Substitutions in a nanobody modelled against a peptidase A2 domain-containing protein

The target is a peptidase A2 domain-containing protein from an Acidobacteriota bacterium.

Target sequence: MAEQLTFDVKHIYPDDVDGITLEVILISGTTSTRTKAKLDCGADHCIFSREVGLKLGIDIESGLPKRMSSLTGTLDTFGHEITIQVAGIALHSVVYFAKHAGLPRNLLGRHGCIRQMFVGLVDYDNTLYLSPYSR

Starting nanobody, numbered sequentially along the chain: QVQLVETGGGLVQPGGSLRLSCTASGFTRIINLMTWYRQAPGKQRELVAVILVRSGYTNYTDSVRGRFTISRDNTKNMVYLQMNSLKPEDTAVYYCNVQFSDSWGQGTQVTVSS

The predicted pose of the binder on its target:
């Protein structure tokens, strides 16, 4: 018997050299901003640019510090309580904003996005299936 | 309506310990994000600790890292903050929060003085 999952959302993504990108709305209190982020199951956290944090009116450095390592060095970030809306699904988590400007790419990672959903990927068809994870 | 009740504060000497508790009631959804904040007199409320329930991920502000531990009791919908090696600068009213709450409990006062 094959395993089956049922999903609420079917999302077609563009064939993009930057990977599987999604439009997201970030919400902090009553302020929101729309941006794009790469779905990255290899990333432990959701990481967004300093500029996105400023648009949300966040005092970036008042958040929970976290230093992240990459091939090109270290990235200093600060964690804040954020609601992420992606493909009509609302996710509440801690999202990390870069200390310095110039982050090349926003990421939707495991601890704040992916672990809150069932995720199905048929990349040959550029298709992502999503549902909120429920127990 | 979500209600948050913080308990466990008190007066302690430097180096002492306290365990704060937070009871959240009135929620209708699975809670994944739980936090502790604190507010010292004349300062803005600051995020102190976070736990993501499903992954067990925790993080802390630098001034408390290694001294404070956030944890949860899934069977009782309770969140704890174990506070060790307390310092006078930890003096504040402590508040918990959970996702979807846009109101705050009354908090619990922690005072660390010699």
């Amino acid at each position: 018997m094959a395993e089956q999952l049922t999903f609420d959302v079917k999302h077609i993504y563009p064939d993009d050299v930057d990977g599987i990108t999604l439009e997201v709305i970030l919400i902090s209190g009553t302020t929101s901003t729309r941006t794009k982020a790469k779905l990255d199951c290899g990333a432990d956290h959701c990481i967004f640019s300093r500029e996105v944090g400023l648009k949300l009116g966040i005092d970036i450095e008042s958040g929970l510090p976290k230093r992240m390592s990459s091939l090109t060095g270290t990235l200093d970030t600060f964690g804040h309580e954020i609601t992420i809306q992606v493909a009509g699904i609302a996710l509440h988590s801690v999202v990390y904003f870069a200390k310095h400007a110039g982050l090349p790419r926003n990421l939707l990672g495991r601890h704040g996005c992916i672990r809150q959903m069932f995720v199905g990927l048929v990349d040959y068809d550029n298709t992502l299936y999503l549902s909120p994870y429920s127990r | 309506q979500v209600q948050l009740v913080e308990t466990g504060g008190g007066l302690v000497q430097p180096g002492g310990s306290l365990r704060l508790s937070c009871t959240a009631s009135g929620f209708t959804r699975i809670i994944n994000l739980m936090t502790w904040y604190r507010q010292a007199p004349g300062k803005q409320r600051e995020l102190v600790a976070v736990i993501l329930v499903r992954s067990g991920y925790t993080n802390y502000t630098d001034s408390v890292r290694g001294r404070f531990t956030i944890s949860r009791d899934n069977t009782k919908n309770m969140v704890y903050l174990q506070m060790n090696s307390l310092k006078p600068e930890d003096t504040a009213v402590y508040y918990c929060n959970v996702q979807f709450s846009d109101s705050w409990g009354q908090g619990t006062q922690v005072t660390v003085s010699s």

All structures and binding effects described here are computed, and none has been measured.

1. S55→Y + Y57→R + N59→R + F100→Y gives a predicted loss against the starting nanobody, the initial baseline. In the baseline's CDR2 loop, S55 hydrogen-bonds to target H111, Y57 and N59 both bond to target Y96, and N59 also bonds to the backbone of target P65. The variant has no reliable bound pose, perhaps because two long, charged arginines fit this network poorly.

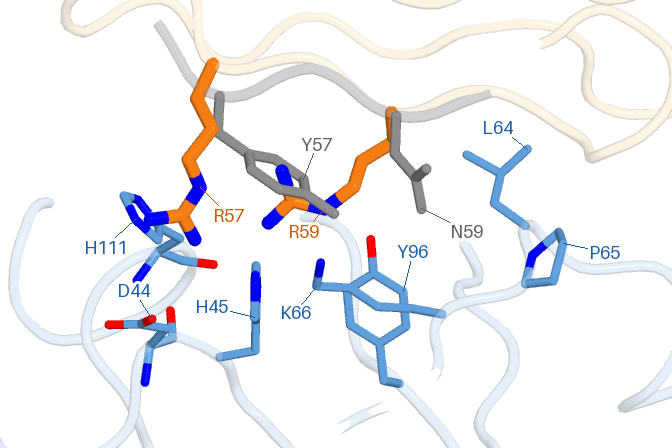
N59→R and Y57→R overlaid on the baseline pose, with old side chains gray, new ones orange and target residues, including P65, Y96 and H111, blue. Only one of the repeated predictions is pictured each time, with dashes for its possible hydrogen bonds; only those that persist from model to model count as bonds in the text.

2. L33→V + L52→D + Y57→N + F100→Y is predicted to bind more weakly. Binder L33 originally rests against target E81 and S93, L52 against target H111, and Y57 against target H45 and H111. Smaller or more polar replacements may give up some of that packing, but the variant cannot be placed with confidence and no substitution is isolated.

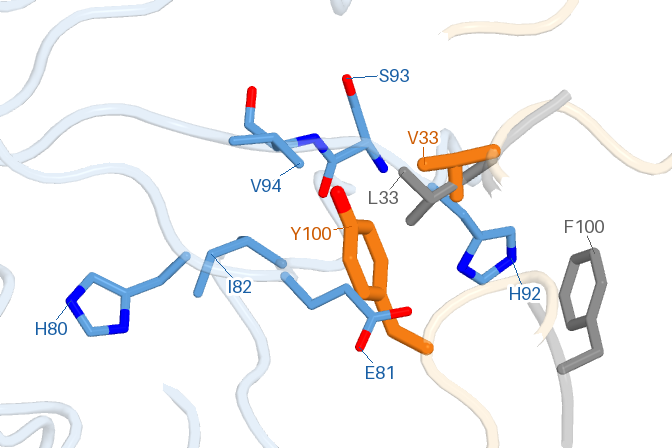
F100→Y and L33→V overlaid on the baseline pose near target E81, H92 and S93.

3. R54→G alone is inferior by the score. Binder R54 lies against target Y133 and hydrogen-bonds to its backbone. Glycine removes the side chain and makes the loop more flexible, either of which could matter in this sequence context. The resulting pose is uncertain.

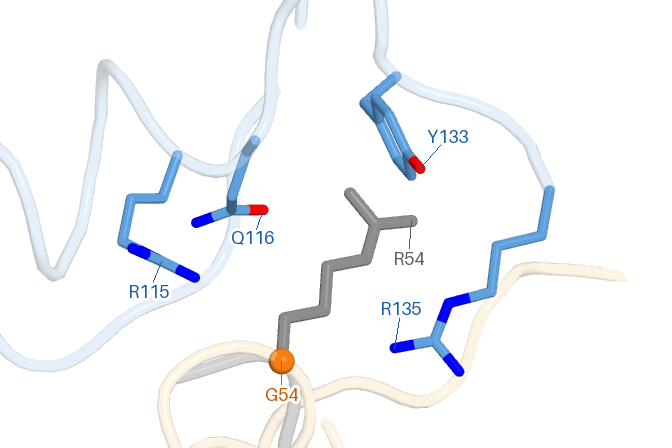
R54→G superimposed on the baseline pose beside target R115, Y133 and R135.

4. V50→N + S55→T + Y57→R is predicted to be harmful. Binder V50 sits on a hydrophobic patch formed by target L64 and V94, where an asparagine amide would probably lack polar partners. The design also loses the Y57 ring next to target H45 and H111, and it yields no dependable complex.

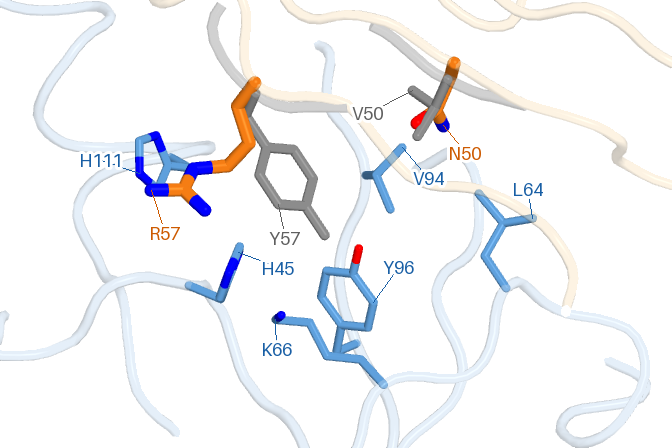
Y57→R and V50→N overlaid on the baseline pose near target H45, L64, V94 and Y96.

5. T35→I + L52→V + Y57→T + F100→H brings a predicted loss. In the baseline, binder T35 touches target E81, and F100 in CDR3 touches target H92. Isoleucine offers the glutamate no hydroxyl, and threonine at 57 is probably too short to reach target Y96. These remain inferences, since the new contacts are unresolved.

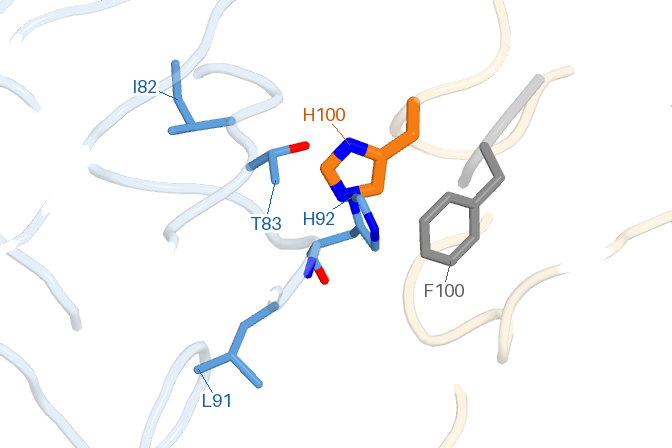
F100→H superimposed on the baseline pose near target I82, T83 and H92.

6. With N32→R + T35→K + F100→Y, the nanobody is predicted to bind more weakly. Binder N32 only grazes target H92 and Q116, while T35 lies against target E81. Lysine could in principle pair with that glutamate, but no convincing pose emerges, and the longer side chains may be hard to accommodate.

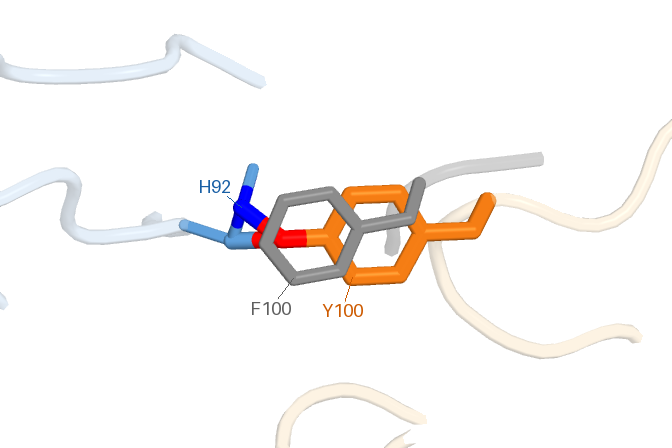
F100→Y beside target H92.

7. L33→P is predicted to be harmful. The leucine, in CDR1, contacts target E81 and S93. Proline shortens its reach, removes a backbone NH and restricts the chain's geometry, so lost packing and local distortion are both plausible causes. The variant's placement is too uncertain to distinguish them.

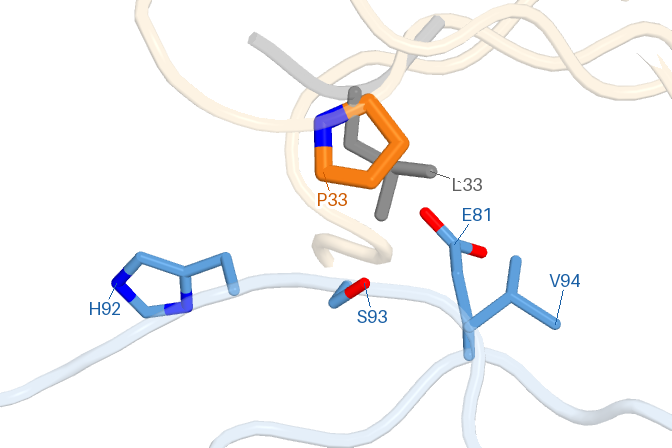
L33→P overlaid on the baseline pose near target E81, S93 and V94.

8. V53→N is inferior by the score. Binder V53, in CDR2, has no persistent contact with the target, and the variant has no well-defined pose. The contacts do not explain this result.

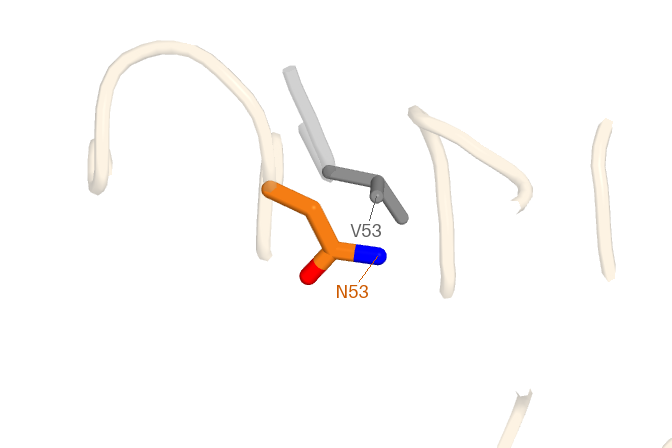
V53→N, with no target residue near enough to draw.

9. T35→R + V50→E + S55→D + N59→S gives a predicted loss. It puts a charge where binder V50 meets the nonpolar target L64 and V94, and it shortens the residue that bridges target P65 and Y96. Either change could be costly, although no trustworthy pose is available to show it.

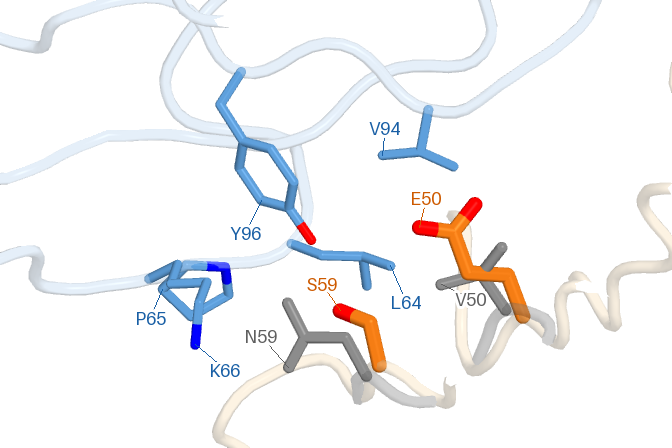
N59→S and V50→E superimposed on the baseline pose near target L64, P65, V94 and Y96.

10. L33→V + L52→A + N59→P is predicted to bind more weakly, so the starting nanobody remains the baseline. The design trims the leucines that touch target E81, S93 and H111, and proline lacks the amide side chain that N59 presents to target P65 and Y96. These losses may explain why the model finds no clear binding mode.

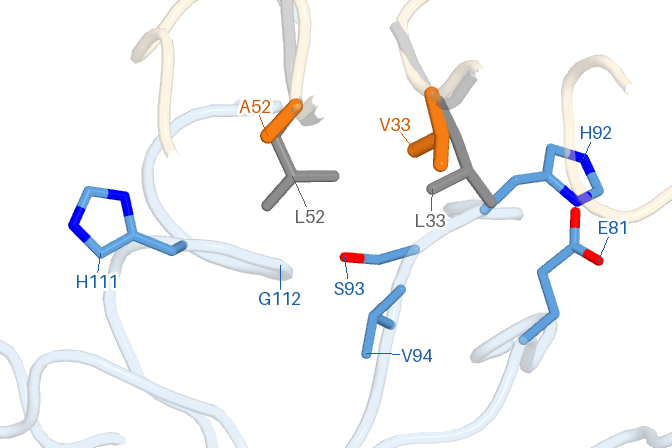
L33→V and L52→A overlaid on the baseline pose near target E81, S93 and H111.

11. L33→Q + L52→D + R54→G produces a large predicted gain and becomes the baseline. Binder Q33 gives up the leucine's contact with target E81, stays against target S93 and adds a hydrogen bond to the backbone of target V94. D52 keeps the contact with target H111 and now hydrogen-bonds to it. G54 loses the interactions with target Y133 and merely brushes target R115. A glutamine amide suits an exposed strand backbone, and Q33 is the only one of these residues absent from the earlier, weaker designs. It is therefore a plausible source of the gain, but it is not tested alone and the three may depend on one another.

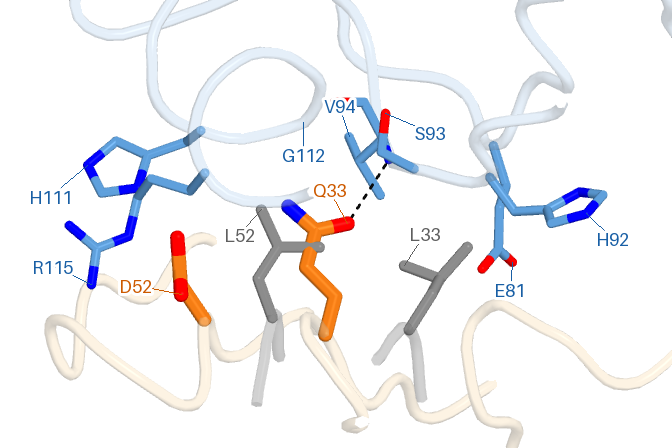
L33→Q and L52→D with target S93, V94 and H111.

12. D52→S + S55→M + Y57→D + N59→F is far inferior by the score. In the new baseline, binder D52 bonds to target H111, Y57 lies against target H45 and K66, and N59 retains its bonds to target P65 and Y96. A phenylalanine side chain cannot make those bonds, and aspartate cannot replace an aromatic surface, which may be why no reliable complex forms in the model.

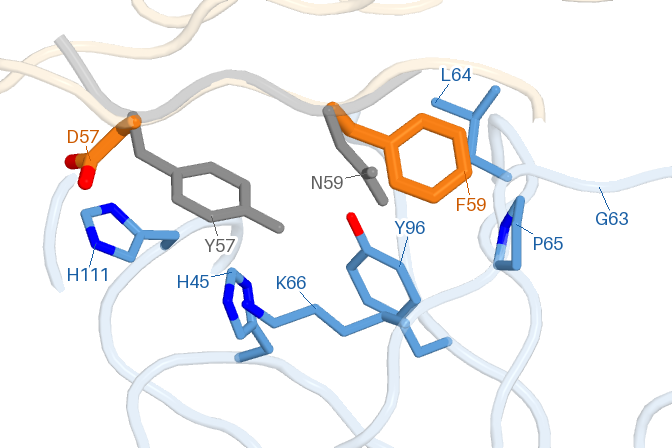
N59→F and Y57→D overlaid on the baseline pose near target H45, P65, K66 and Y96.

13. F100→L is predicted to be helpful and is carried forward. The phenylalanine contacts target H92, whereas the leucine settles against target E81 and I82 on a strand. This single substitution accounts for the gain, possibly because a smaller, branched side chain fits that surface better than a flat ring. Tyrosine and histidine appear here only in weaker designs, though always with other changes.

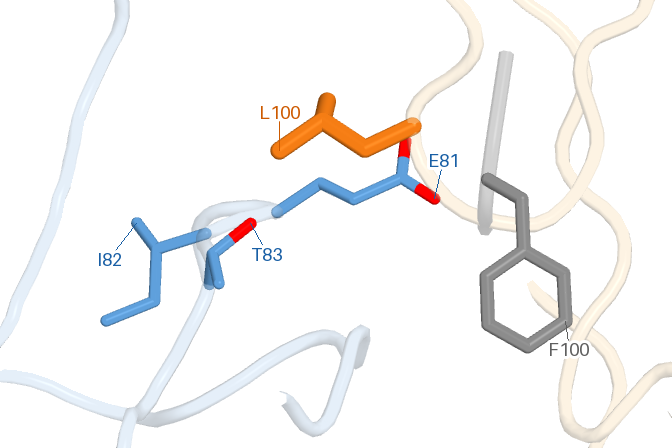
F100→L near target E81, I82 and T83, with the previous binder overlaid on the new pose.

14. S55→D causes a large predicted loss. Serine and aspartate both hydrogen-bond to target H111, and binder D62 even gains a contact with target P65, so the contacts alone do not account for it. One possibility is that a second carboxylate near binder D52 carries a cost in repulsion or desolvation.

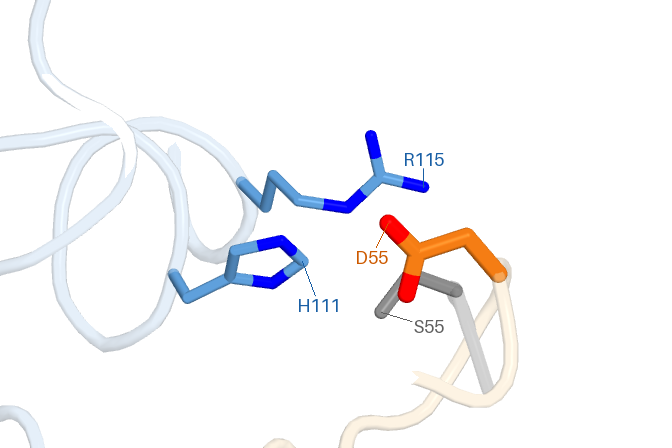
S55→D with target H111 and R115.

15. T35→S + D52→W + N59→T is predicted to bind much more weakly. In the baseline, binder T35 hydrogen-bonds to target E81, D52 touches target H111, and N59 bridges target P65 and Y96. Tryptophan may crowd the histidine, and threonine may be too short to form the bridge. The variant's own contacts cannot be established.

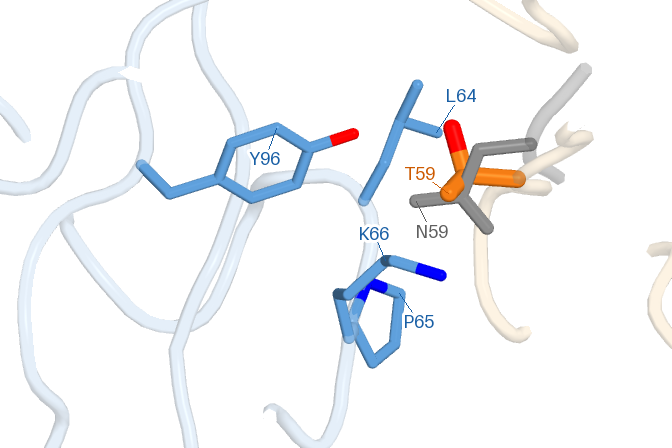
N59→T with target L64, P65, K66 and Y96.

16. I31→V + V53→N + T58→E + S101→N is predicted to bind more tightly and is retained. None of these binder positions contacts the target consistently before or after, but binder Y57 regains its hydrogen bond to target Y96. An indirect adjustment of the loops is a possible cause. V53→N is unfavorable alone in design 8, so its effect either depends on context or is outweighed here.

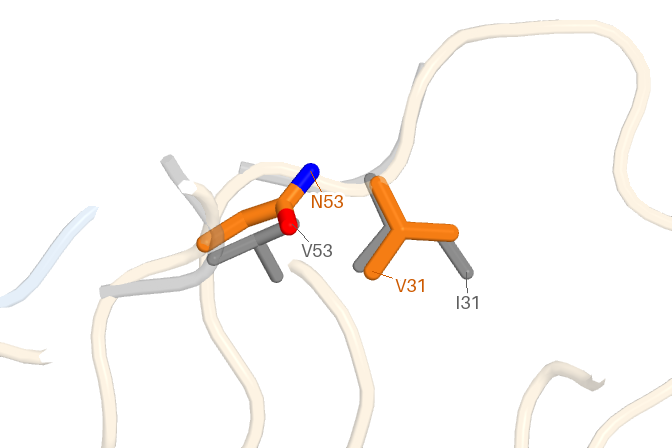
I31→V and V53→N, with no target residue close enough to show.

Design 16 is the best overall and is predicted to bind far more tightly than the starting nanobody, with a confidently modelled interface. It carries I31→V + L33→Q + L52→D + V53→N + R54→G + T58→E + F100→L + S101→N.

Final sequence: QVQLVETGGGLVQPGGSLRLSCTASGFTRIVNQMTWYRQAPGKQRELVAVIDNGSGYENYTDSVRGRFTISRDNTKNMVYLQMNSLKPEDTAVYYCNVQLNDSWGQGTQVTVSS

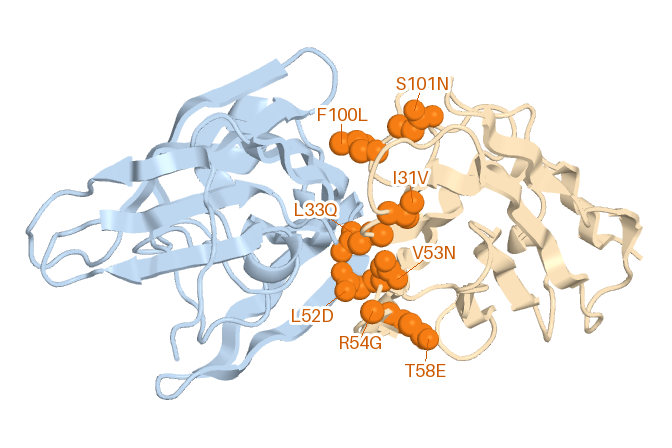
The final complex, with the target pale blue, the binder pale orange and side chains that differ from the start as orange spheres.

The predictions favor a binder that combines hydrogen bonds to the target's strands with compact hydrophobic packing. The amides of binder N32 and Q33 suit the backbone of target H92 and V94, and the hydroxyls of T35 and Y37 suit target E81. Binder R29 and Q99 also engage target H92, while I30 covers target Y133 to R135. Aliphatic side chains at binder 47 and 50 cover the patch at target L64 and V94, and leucine is preferred to phenylalanine at 100, against target E81 to T83. In CDR2, tyrosine at 57 and asparagine at 59 converge on target Y96; every design replacing either is weaker by prediction, although neither is changed alone.

The predictions also favor keeping binder Q33, D52 and G54 together and leaving serine at 55. They argue most directly against proline at 33 and aspartate at 55, and more tentatively against polar or charged residues at 50 and long basic ones at 35.